# Binding an antibiotic biosynthesis monooxygenase: what does each change do?

The target is an antibiotic biosynthesis monooxygenase from Gammaproteobacteria, possibly one domain of a longer protein. The binder is a minibinder of 85 residues.

Target sequence: MMISVFAVMIAKAGKKQQVLEIARANLNTVRAEQGCHEYRLVEDASDAGAFQKKLGEESFAFIEQWESMVALEAHLTTPHMQAYAKNTKDLLEDSAIYVMQSAD

Starting binder sequence: LYEKLKKAAEEIIAEMKELISKVEDEDDLDLYYPYFNEAFEEVAKAGGLNTKEAQLVAYDIYADAFAVLFEIIQARKEELKAKKQ

Predicted structure:
């Protein structure tokens, strides 16, 4: 069963771009993982109008698709994800991770 | 096993630093992250790091080496930007 993830990263004041650079450096390694179907960085679109709920000025998110829960669990234990966590922990204020499956 | 893996990671980085210094296309620099990941995984497997416990020992070594690689790649990107100007 395909697993979708929306992972919001909330950086400390002034640290968003620093976290983004570390996250960008990890994109190709994550995209090469077995079972990774999508792994993208997103942020608030400019000028989306009144219906937009903002992630925040110091926030961005990952949009992810994993082949299975097993693939997602394997991803979370990789050295490169552990490195991401170690190298960003002092730059992040908070995070919110949503793990989702098809409701179709 | 820790010291051997740490030395191997340092050797991988040293070799990649030399290759990175010769890269002229900024887009090719980001390929060195998955290249490092593959090289490190091969060394870790050869050293017997195939269990979850062994992976925990390896992650600090990986993270420290990644931080060094990140700085090398970012510095080269800045050099290439300066050449375009």
């Amino acid at each position: 069963m395909m697993i979708s993830v929306f992972a919001v990263m909330i950086a400390k004041a002034g640290k968003k771009q620093q976290v983004l650079e570390i996250a960008r450096a990890n994109l190709n390694t994550v995209r090469a993982e077995q079972g990774c179907h999508e792994y993208r960085l997103v942020e608030d679109a400019s000028d989306a109008g009144a219906f937009q709920k903002k992630l925040g000025e110091e926030s961005f998110a990952f949009i992810e698709q994993w082949e299975s829960m097993v693939a997602l669990e394997a991803h979370l234990t990789t050295p490169h994800m552990q490195a991401y966590a170690k190298n960003t922990k002092d730059l992040l204020e908070d995070s919110a991770i949503y793990v989702m499956q098809s409701a179709d | 096993l820790y010291e051997k893996l740490k030395k191997a990671a340092e050797e991988i980085i040293a070799e990649m630093k030399e290759l990175i210094s010769k890269v002229e296309d900024e887009d090719d620099l980001d390929l060195y992250y998955p290249y490092f990941n593959e090289a490190f995984e091969e060394v870790a497997k050869a050293g017997g790091l195939n269990t979850k416990e062994a992976q925990l020992v390896a992650y600090d070594i990986y993270a420290d080496a990644f931080a060094v690689l990140f700085e090398i790649i970012q510095a080269r990107k800045e050099e290439l930007k300066a050449k375009k100007q």

The site is mostly helical. One stretch of the target supplies E21, I22, A25, N28 and T29; another supplies T77 to P79, H80, Q82, A83, K86 and N87. It therefore mixes small greasy patches with polar and charged groups, K86 among them. The binder meets it with helices 2 and 3.

Each step makes one change to the current lead, the best design so far. The structures and binding effects here are all computed; they may be plausible, but nobody has measured them.

## Step 1: E41->Y

E41, on the binder's helix 2, has no lasting contact with the target. What happens when this acid becomes a large aromatic residue?

Prediction: the variant scores below the starting design, which remains the current lead. The model finds no reliable placement for Y41, and since E41 touched nothing steadily, the contacts don't explain the loss.

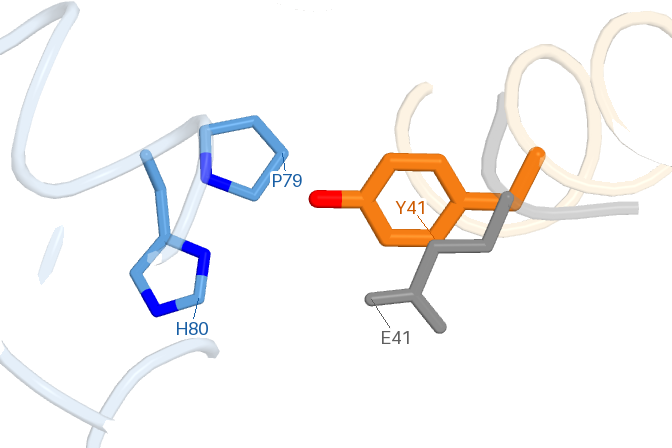
Close-up of E41->Y, with the old side chain in gray, the new one in orange and target residues P79 and H80 in blue. These views use one predicted model apiece and draw its polar contacts as dashes; the discussion ignores those that don't recur across predictions.

## Step 2: Y62->F

Y62, on the binder's helix 3, lies against the target's P79, H80 and A83. Phenylalanine keeps the ring but drops the hydroxyl. Does the hydroxyl matter?

Prediction: it seems to, as F62 makes a poorer predicted binder and the current lead stands. No dependable pose emerges for F62. The lost polar group is the likely cause, though Y62 shows no hydrogen bond to the target that would prove it.

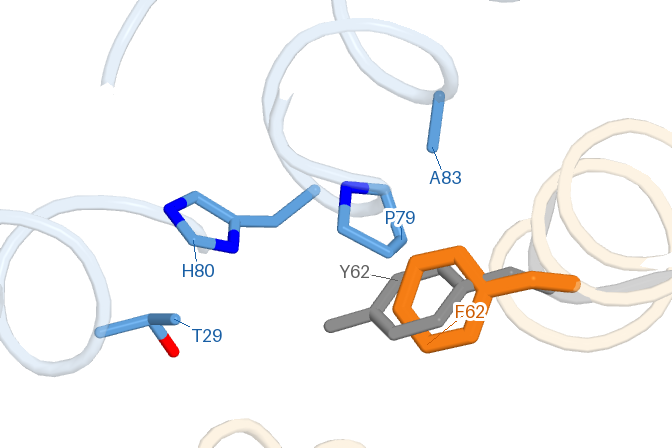
Close-up of Y62->F, with target residues T29, P79, H80 and A83.

## Step 3: A63->S

A63, on the binder's helix 3, sits against the target's A83 and K86. Serine is nearly as small but carries a hydroxyl. Is the swap harmless?

Prediction: it is strongly damaging, and A63 stays. The model can't place S63 with confidence. A polar group set against the target's A83 may be unwelcome, but that alone hardly accounts for so large a drop.

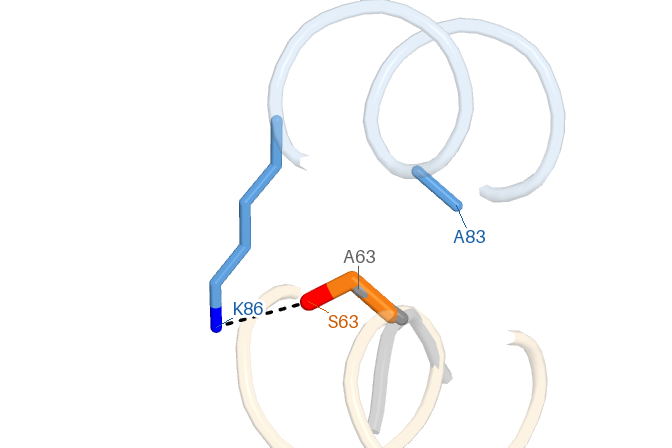
Close-up of A63->S, with target residues A83 and K86.

## Step 4: Y33->P

Y33, on the binder's helix 2, rests on the target's A25. What does proline do in its place?

Prediction: the modelled interface deteriorates badly, so Y33 is kept. P33 has no trustworthy pose. Proline lacks the broad aromatic ring that covered A25, which probably contributes to the loss.

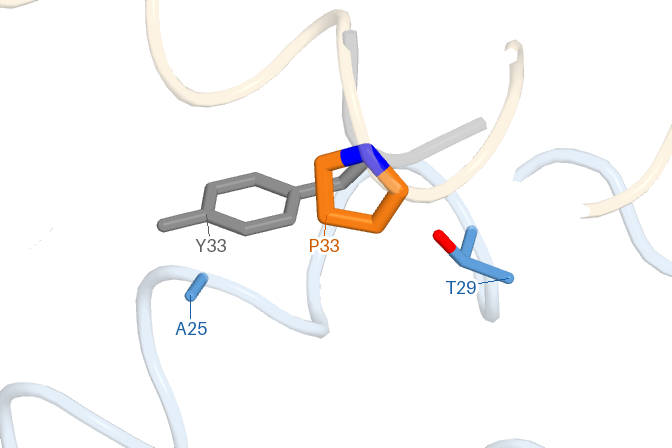
Close-up of Y33->P, with target residues A25 and T29.

## Step 5: Y59->R

Y59, on the binder's helix 3, packs against the target's Q82. Could a long, positively charged arginine serve as well?

Prediction: R59 scores below the current lead, which is unchanged. Its position is not modelled reliably. The likely cost is the aromatic surface, replaced here by a charge with no evident partner.

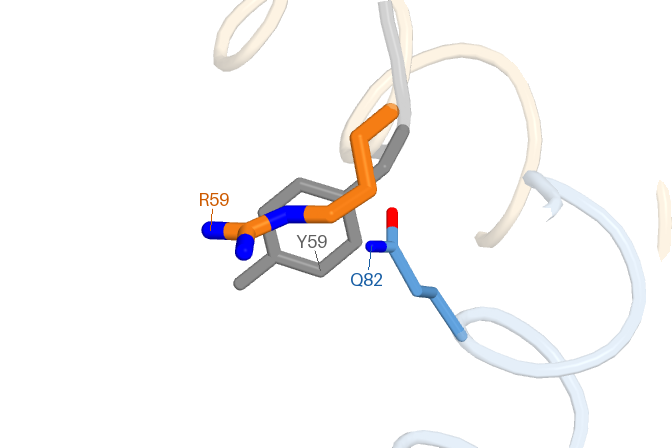
Close-up of Y59->R, with target residue Q82.

## Step 6: Q74->M

Q74, on the binder's helix 3, only grazes the target's E21. Does a greasier side chain of similar length help?

Prediction: it makes next to no difference, and Q74 remains in the current lead. M74 does pack against E21, but a greasy side chain probably gains little from a charged neighbor.

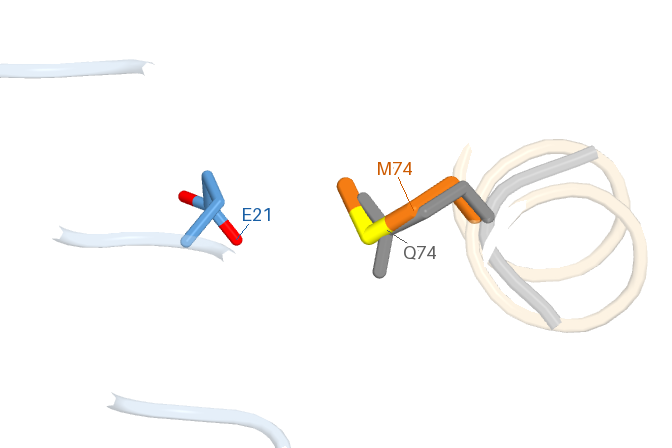
Close-up of Q74->M, with target residue E21.

## Step 7: N37->D

N37, on the binder's helix 2, packs on the target's T29 and hydrogen-bonds to H80. Aspartate has much the same size but adds a negative charge. Is the charge useful?

Prediction: D37 is tolerated, scoring about level with the current lead, which keeps N37. The contacts with T29 and H80 are unchanged, so the charge by itself appears to add little.

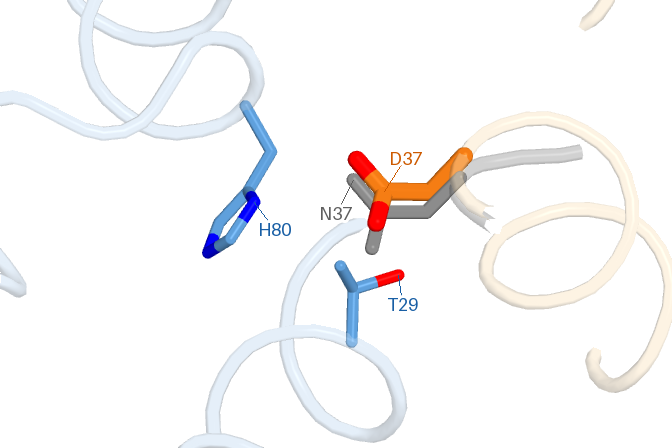
Close-up of N37->D, with target residues T29 and H80.

## Step 8: F70->Y

F70, on the binder's helix 3, packs on the target's E21, I22 and A25. Tyrosine adds a hydroxyl to the same ring. Can the site accept it?

Prediction: Y70 is a poorer predicted binder, and F70 is retained. The new residue gets no confident placement. A polar group beside I22 and A25 is a plausible reason.

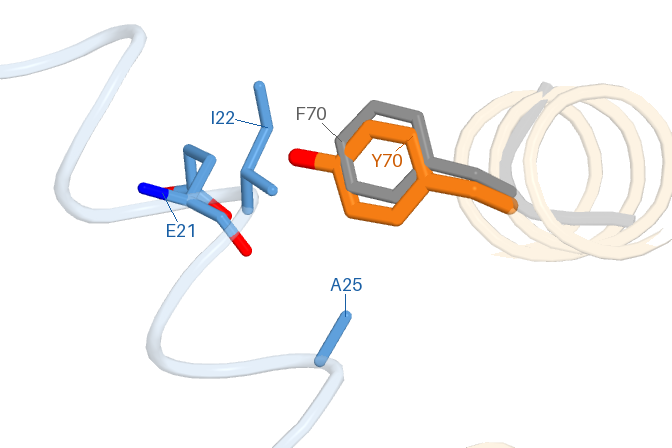
Close-up of F70->Y, the variant laid onto the earlier design's pose, with target residues E21, I22 and A25.

## Step 9: Y59->H

The binder's Y59, which packs on the target's Q82, is changed again, now to histidine. Is a smaller, more polar aromatic ring enough?

Prediction: no, a loss is predicted and Y59 stays. H59 is not placed reliably either. Being aromatic is apparently not sufficient; tyrosine's larger ring may be what counts.

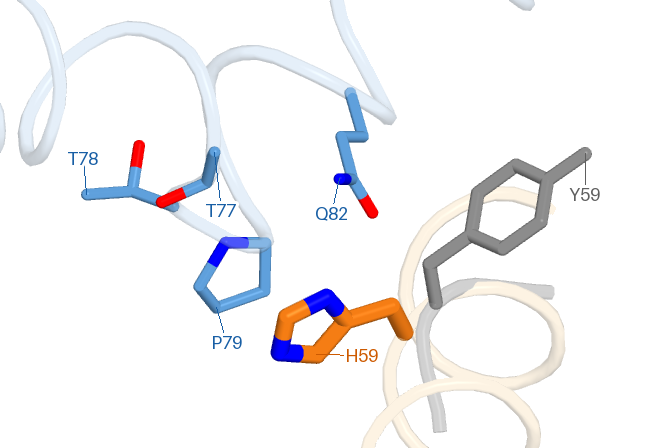
Close-up of Y59->H, with target residues T77, T78, P79 and Q82.

## Step 10: N37->E

Back at the binder's residue 37, asparagine still packs on the target's T29 and hydrogen-bonds to H80. Glutamate is an acid like aspartate, but longer. Does the length change anything?

Prediction: the modelled interface improves greatly, and E37 is carried forward in a new current lead. E37 packs on P79 and H80, and its side chain hydrogen-bonds to both the side chain and the backbone of H80. The contact with T29 goes. Elsewhere, the backbone of the binder's A63 gains a hydrogen bond to the target's N87, while Y62 no longer packs on H80. Since aspartate brought no gain, the extra reach is the likelier benefit, not charge alone.

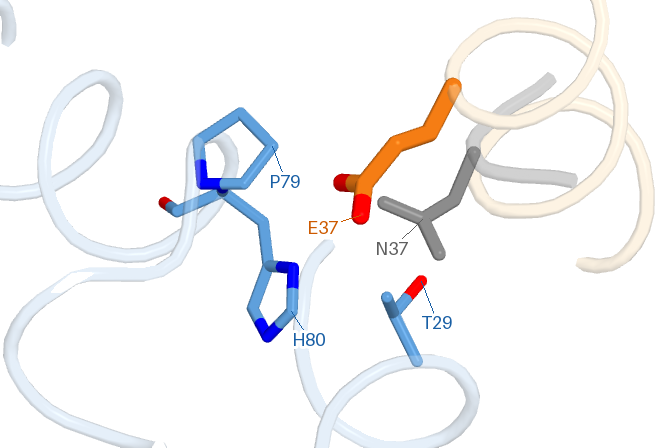
Close-up of N37->E, with target residues T29, P79 and H80.

## Step 11: F66->W

F66, on the binder's helix 3, packs on the target's A25 and A83. Is there room for a larger aromatic side chain?

Prediction: there is, and W66 scores above the current lead, so it is carried forward alongside E37. It keeps A25 and A83 and adds I22. More aromatic surface over these greasy residues probably accounts for the gain.

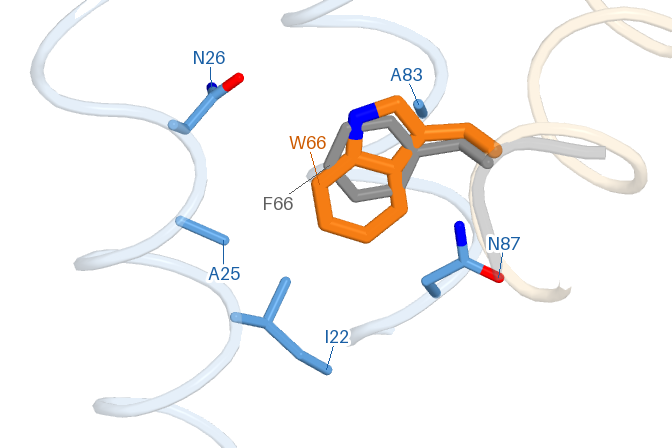
Close-up of F66->W, with target residues I22, A25, N26, A83 and N87.

## Step 12: A67->L

A67, on the binder's helix 3, just brushes the target's N87. Would a bulkier greasy residue fill the space better?

Prediction: L67 is a poorer predicted binder, and the current lead keeps A67. This happens even though L67 packs on N87 and the binder's E41 now packs on P79. The added contacts don't explain the loss; greasy bulk beside a polar residue may be a poor match.

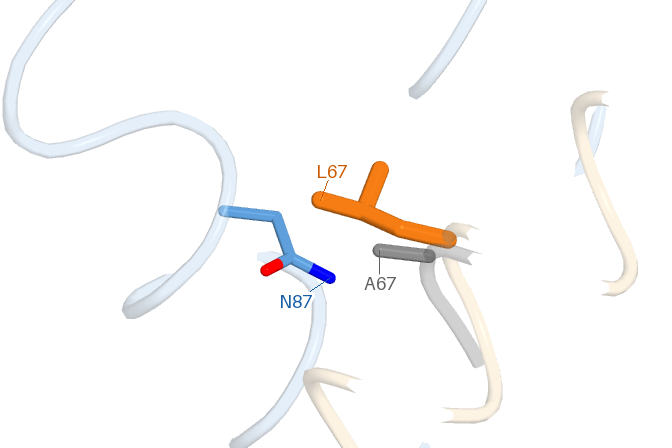
Close-up of A67->L, with target residue N87.

## Step 13: A67->G

The same binder residue, A67, now shrinks to glycine, losing its only side-chain carbon. Does its slight touch on the target's N87 matter?

Prediction: the score hardly moves, and A67 stays. G67 still skims N87, while the binder's A63 gains packing on Q82 and W66 gains packing on N87. These shifts bring no clear predicted benefit.

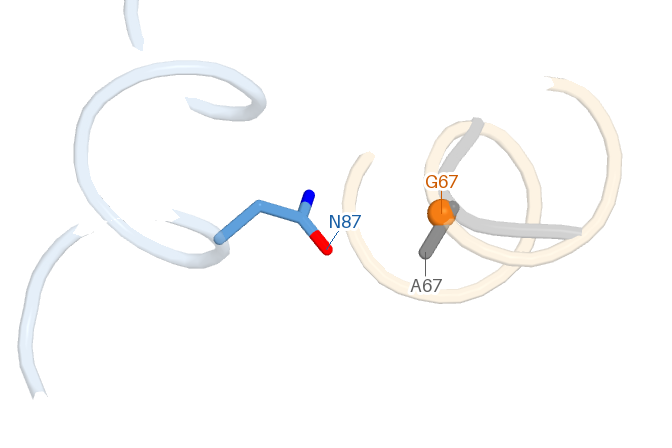
Close-up of A67->G, with target residue N87.

## Step 14: I73->V

I73, on the binder's helix 3, makes no lasting contact with the target. What follows from trimming it to valine?

Prediction: essentially nothing, and the current lead is unchanged. V73 has no steady target contact either, which fits a small change between two greasy residues away from the interface.

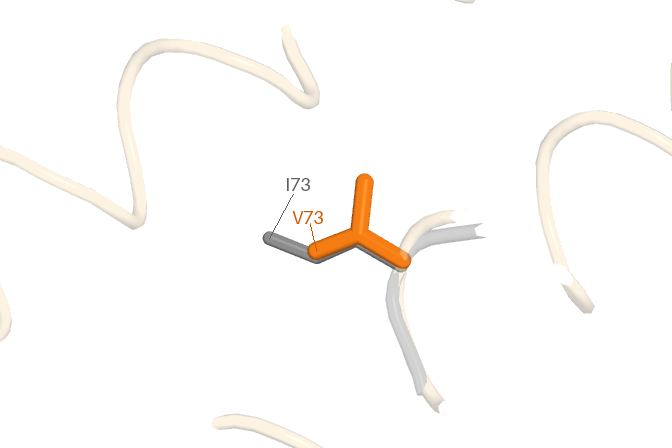
Close-up of I73->V, where no target residue is close enough to be drawn.

## Step 15: D64->E

D64, on the binder's helix 3, forms a salt bridge with the target's K86. Glutamate has the same charge on a longer side chain. Is charge all that counts?

Prediction: no, the change is predicted to be severely damaging, and D64 is kept. E64 hardly meets K86, and the salt bridge is gone. The longer side chain probably suits this spot less well.

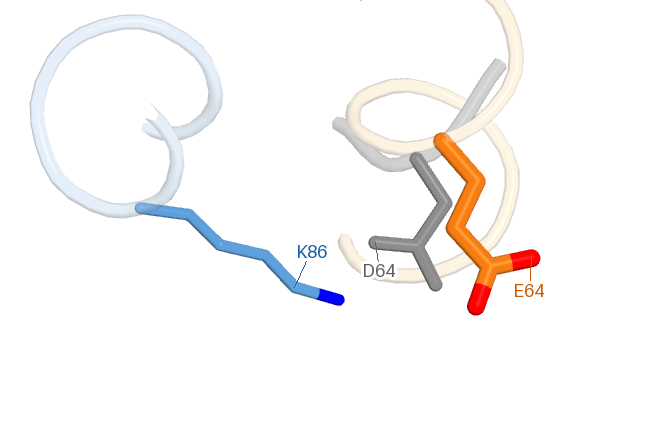
Close-up of D64->E, with target residue K86.

## Step 16: P34->Q

In the current lead, P34 on the binder's helix 2 lightly touches the target's T29. Does a longer polar side chain do more?

Prediction: Q34 is tolerated but brings no real change, so P34 remains. It packs on T29 more fully, yet this extra contact seems to be worth little.

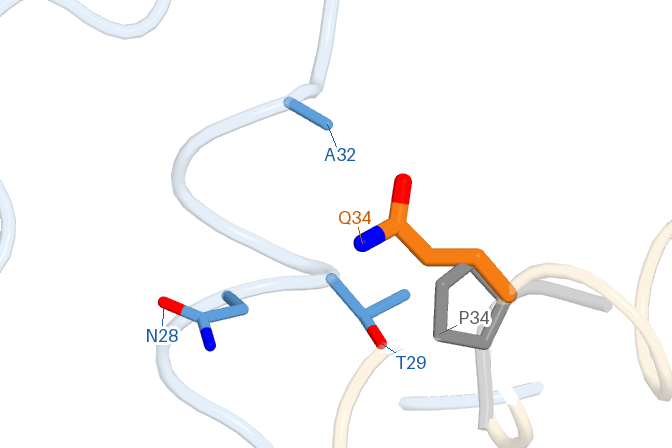
Close-up of P34->Q, with target residues N28, T29 and A32.

## Step 17: D30->A

D30, on the binder's helix 2, comes only marginally near the target's N28. Is its negative charge needed?

Prediction: apparently not, as A30 scores about the same and the current lead keeps D30. The contact with N28 is just as faint afterwards, so little was there to lose.

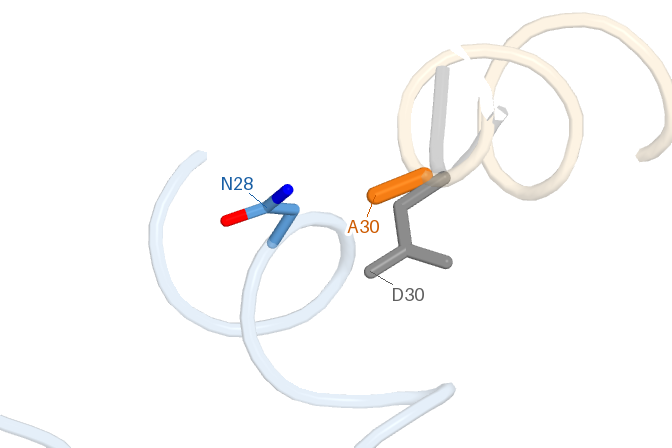
Close-up of D30->A, with target residue N28.

## Step 18: K4->Q

K4, on the binder's helix 1, has no steady contact with the target. Does removing its positive charge matter?

Prediction: the two designs are nearly level, and K4 stays. Q4 makes no steady contact either, in keeping with a position outside the interface.

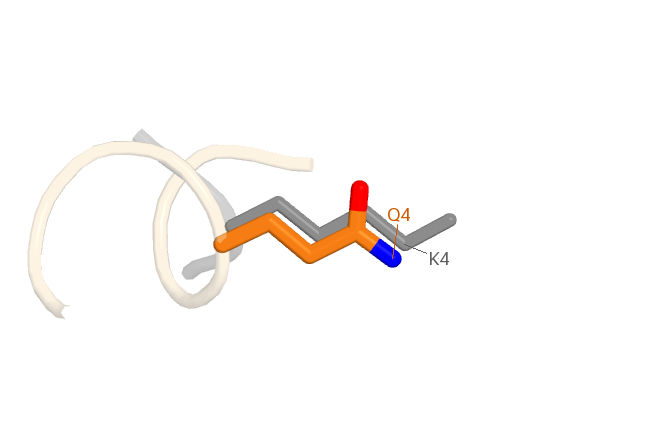
Close-up of K4->Q, where no target residue is close enough to be drawn.

## Step 19: Y59->N

In the current lead, the binder's Y59 packs on the target's T78, P79 and Q82. Can a small polar asparagine hold this place?

Prediction: N59 scores below the current lead, and Y59 is retained. Only the packing on Q82 survives; T78 and P79 are lost. A smaller side chain without a ring probably covers too little.

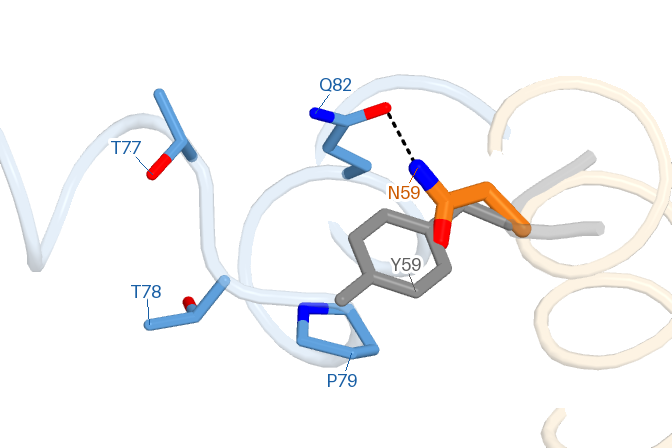
Close-up of Y59->N, with target residues T77, T78, P79 and Q82.

## The overall best design

The best design is the starting binder with N37->E and F66->W. It is predicted to bind far better than the start.

Final binder sequence: LYEKLKKAAEEIIAEMKELISKVEDEDDLDLYYPYFEEAFEEVAKAGGLNTKEAQLVAYDIYADAWAVLFEIIQARKEELKAKKQ

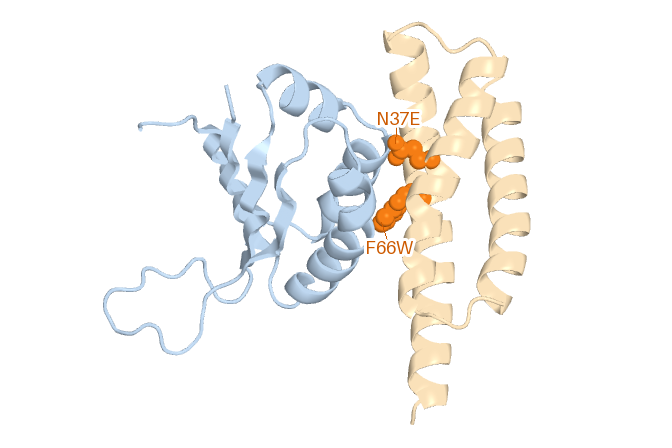
The whole final complex, with the target in pale blue, the binder in pale orange and the side chains that differ from the start as orange spheres.

## What this target wants from a binder

The predictions favor a binder whose helix 3 carries most of the interface, with support from helix 2.

Over the target's greasy patch of I22, A25 and A83, they favor large aromatics: tryptophan at 66 and phenylalanine at 70, where an added hydroxyl is predicted to hurt. Tyrosine is favored at 59, where arginine, histidine and asparagine all score lower, and at 62, where even phenylalanine does. Y33 also looks worth keeping over A25, though only proline was tried there.

Near the target's H80, a long acid is favored: glutamate at 37 gains much, while aspartate matches asparagine. Facing K86, the preference reverses, and the shorter aspartate at 64 outscores glutamate. D60 also forms a salt bridge with K86, but it was never varied.

Small residues suit the tight positions. Alanine is favored over serine at 63, and at 67 alanine and glycine do equally well while leucine does worse.

What to avoid, then, is polarity added beside the greasy patch, the loss of tyrosine's ring at 59, and acids of the wrong length. Extra contact is no goal in itself: it brings no clear gain at 34 or 74, and accompanies a loss at 67. Nor is a residue without target contact always free to change, as E41->Y shows.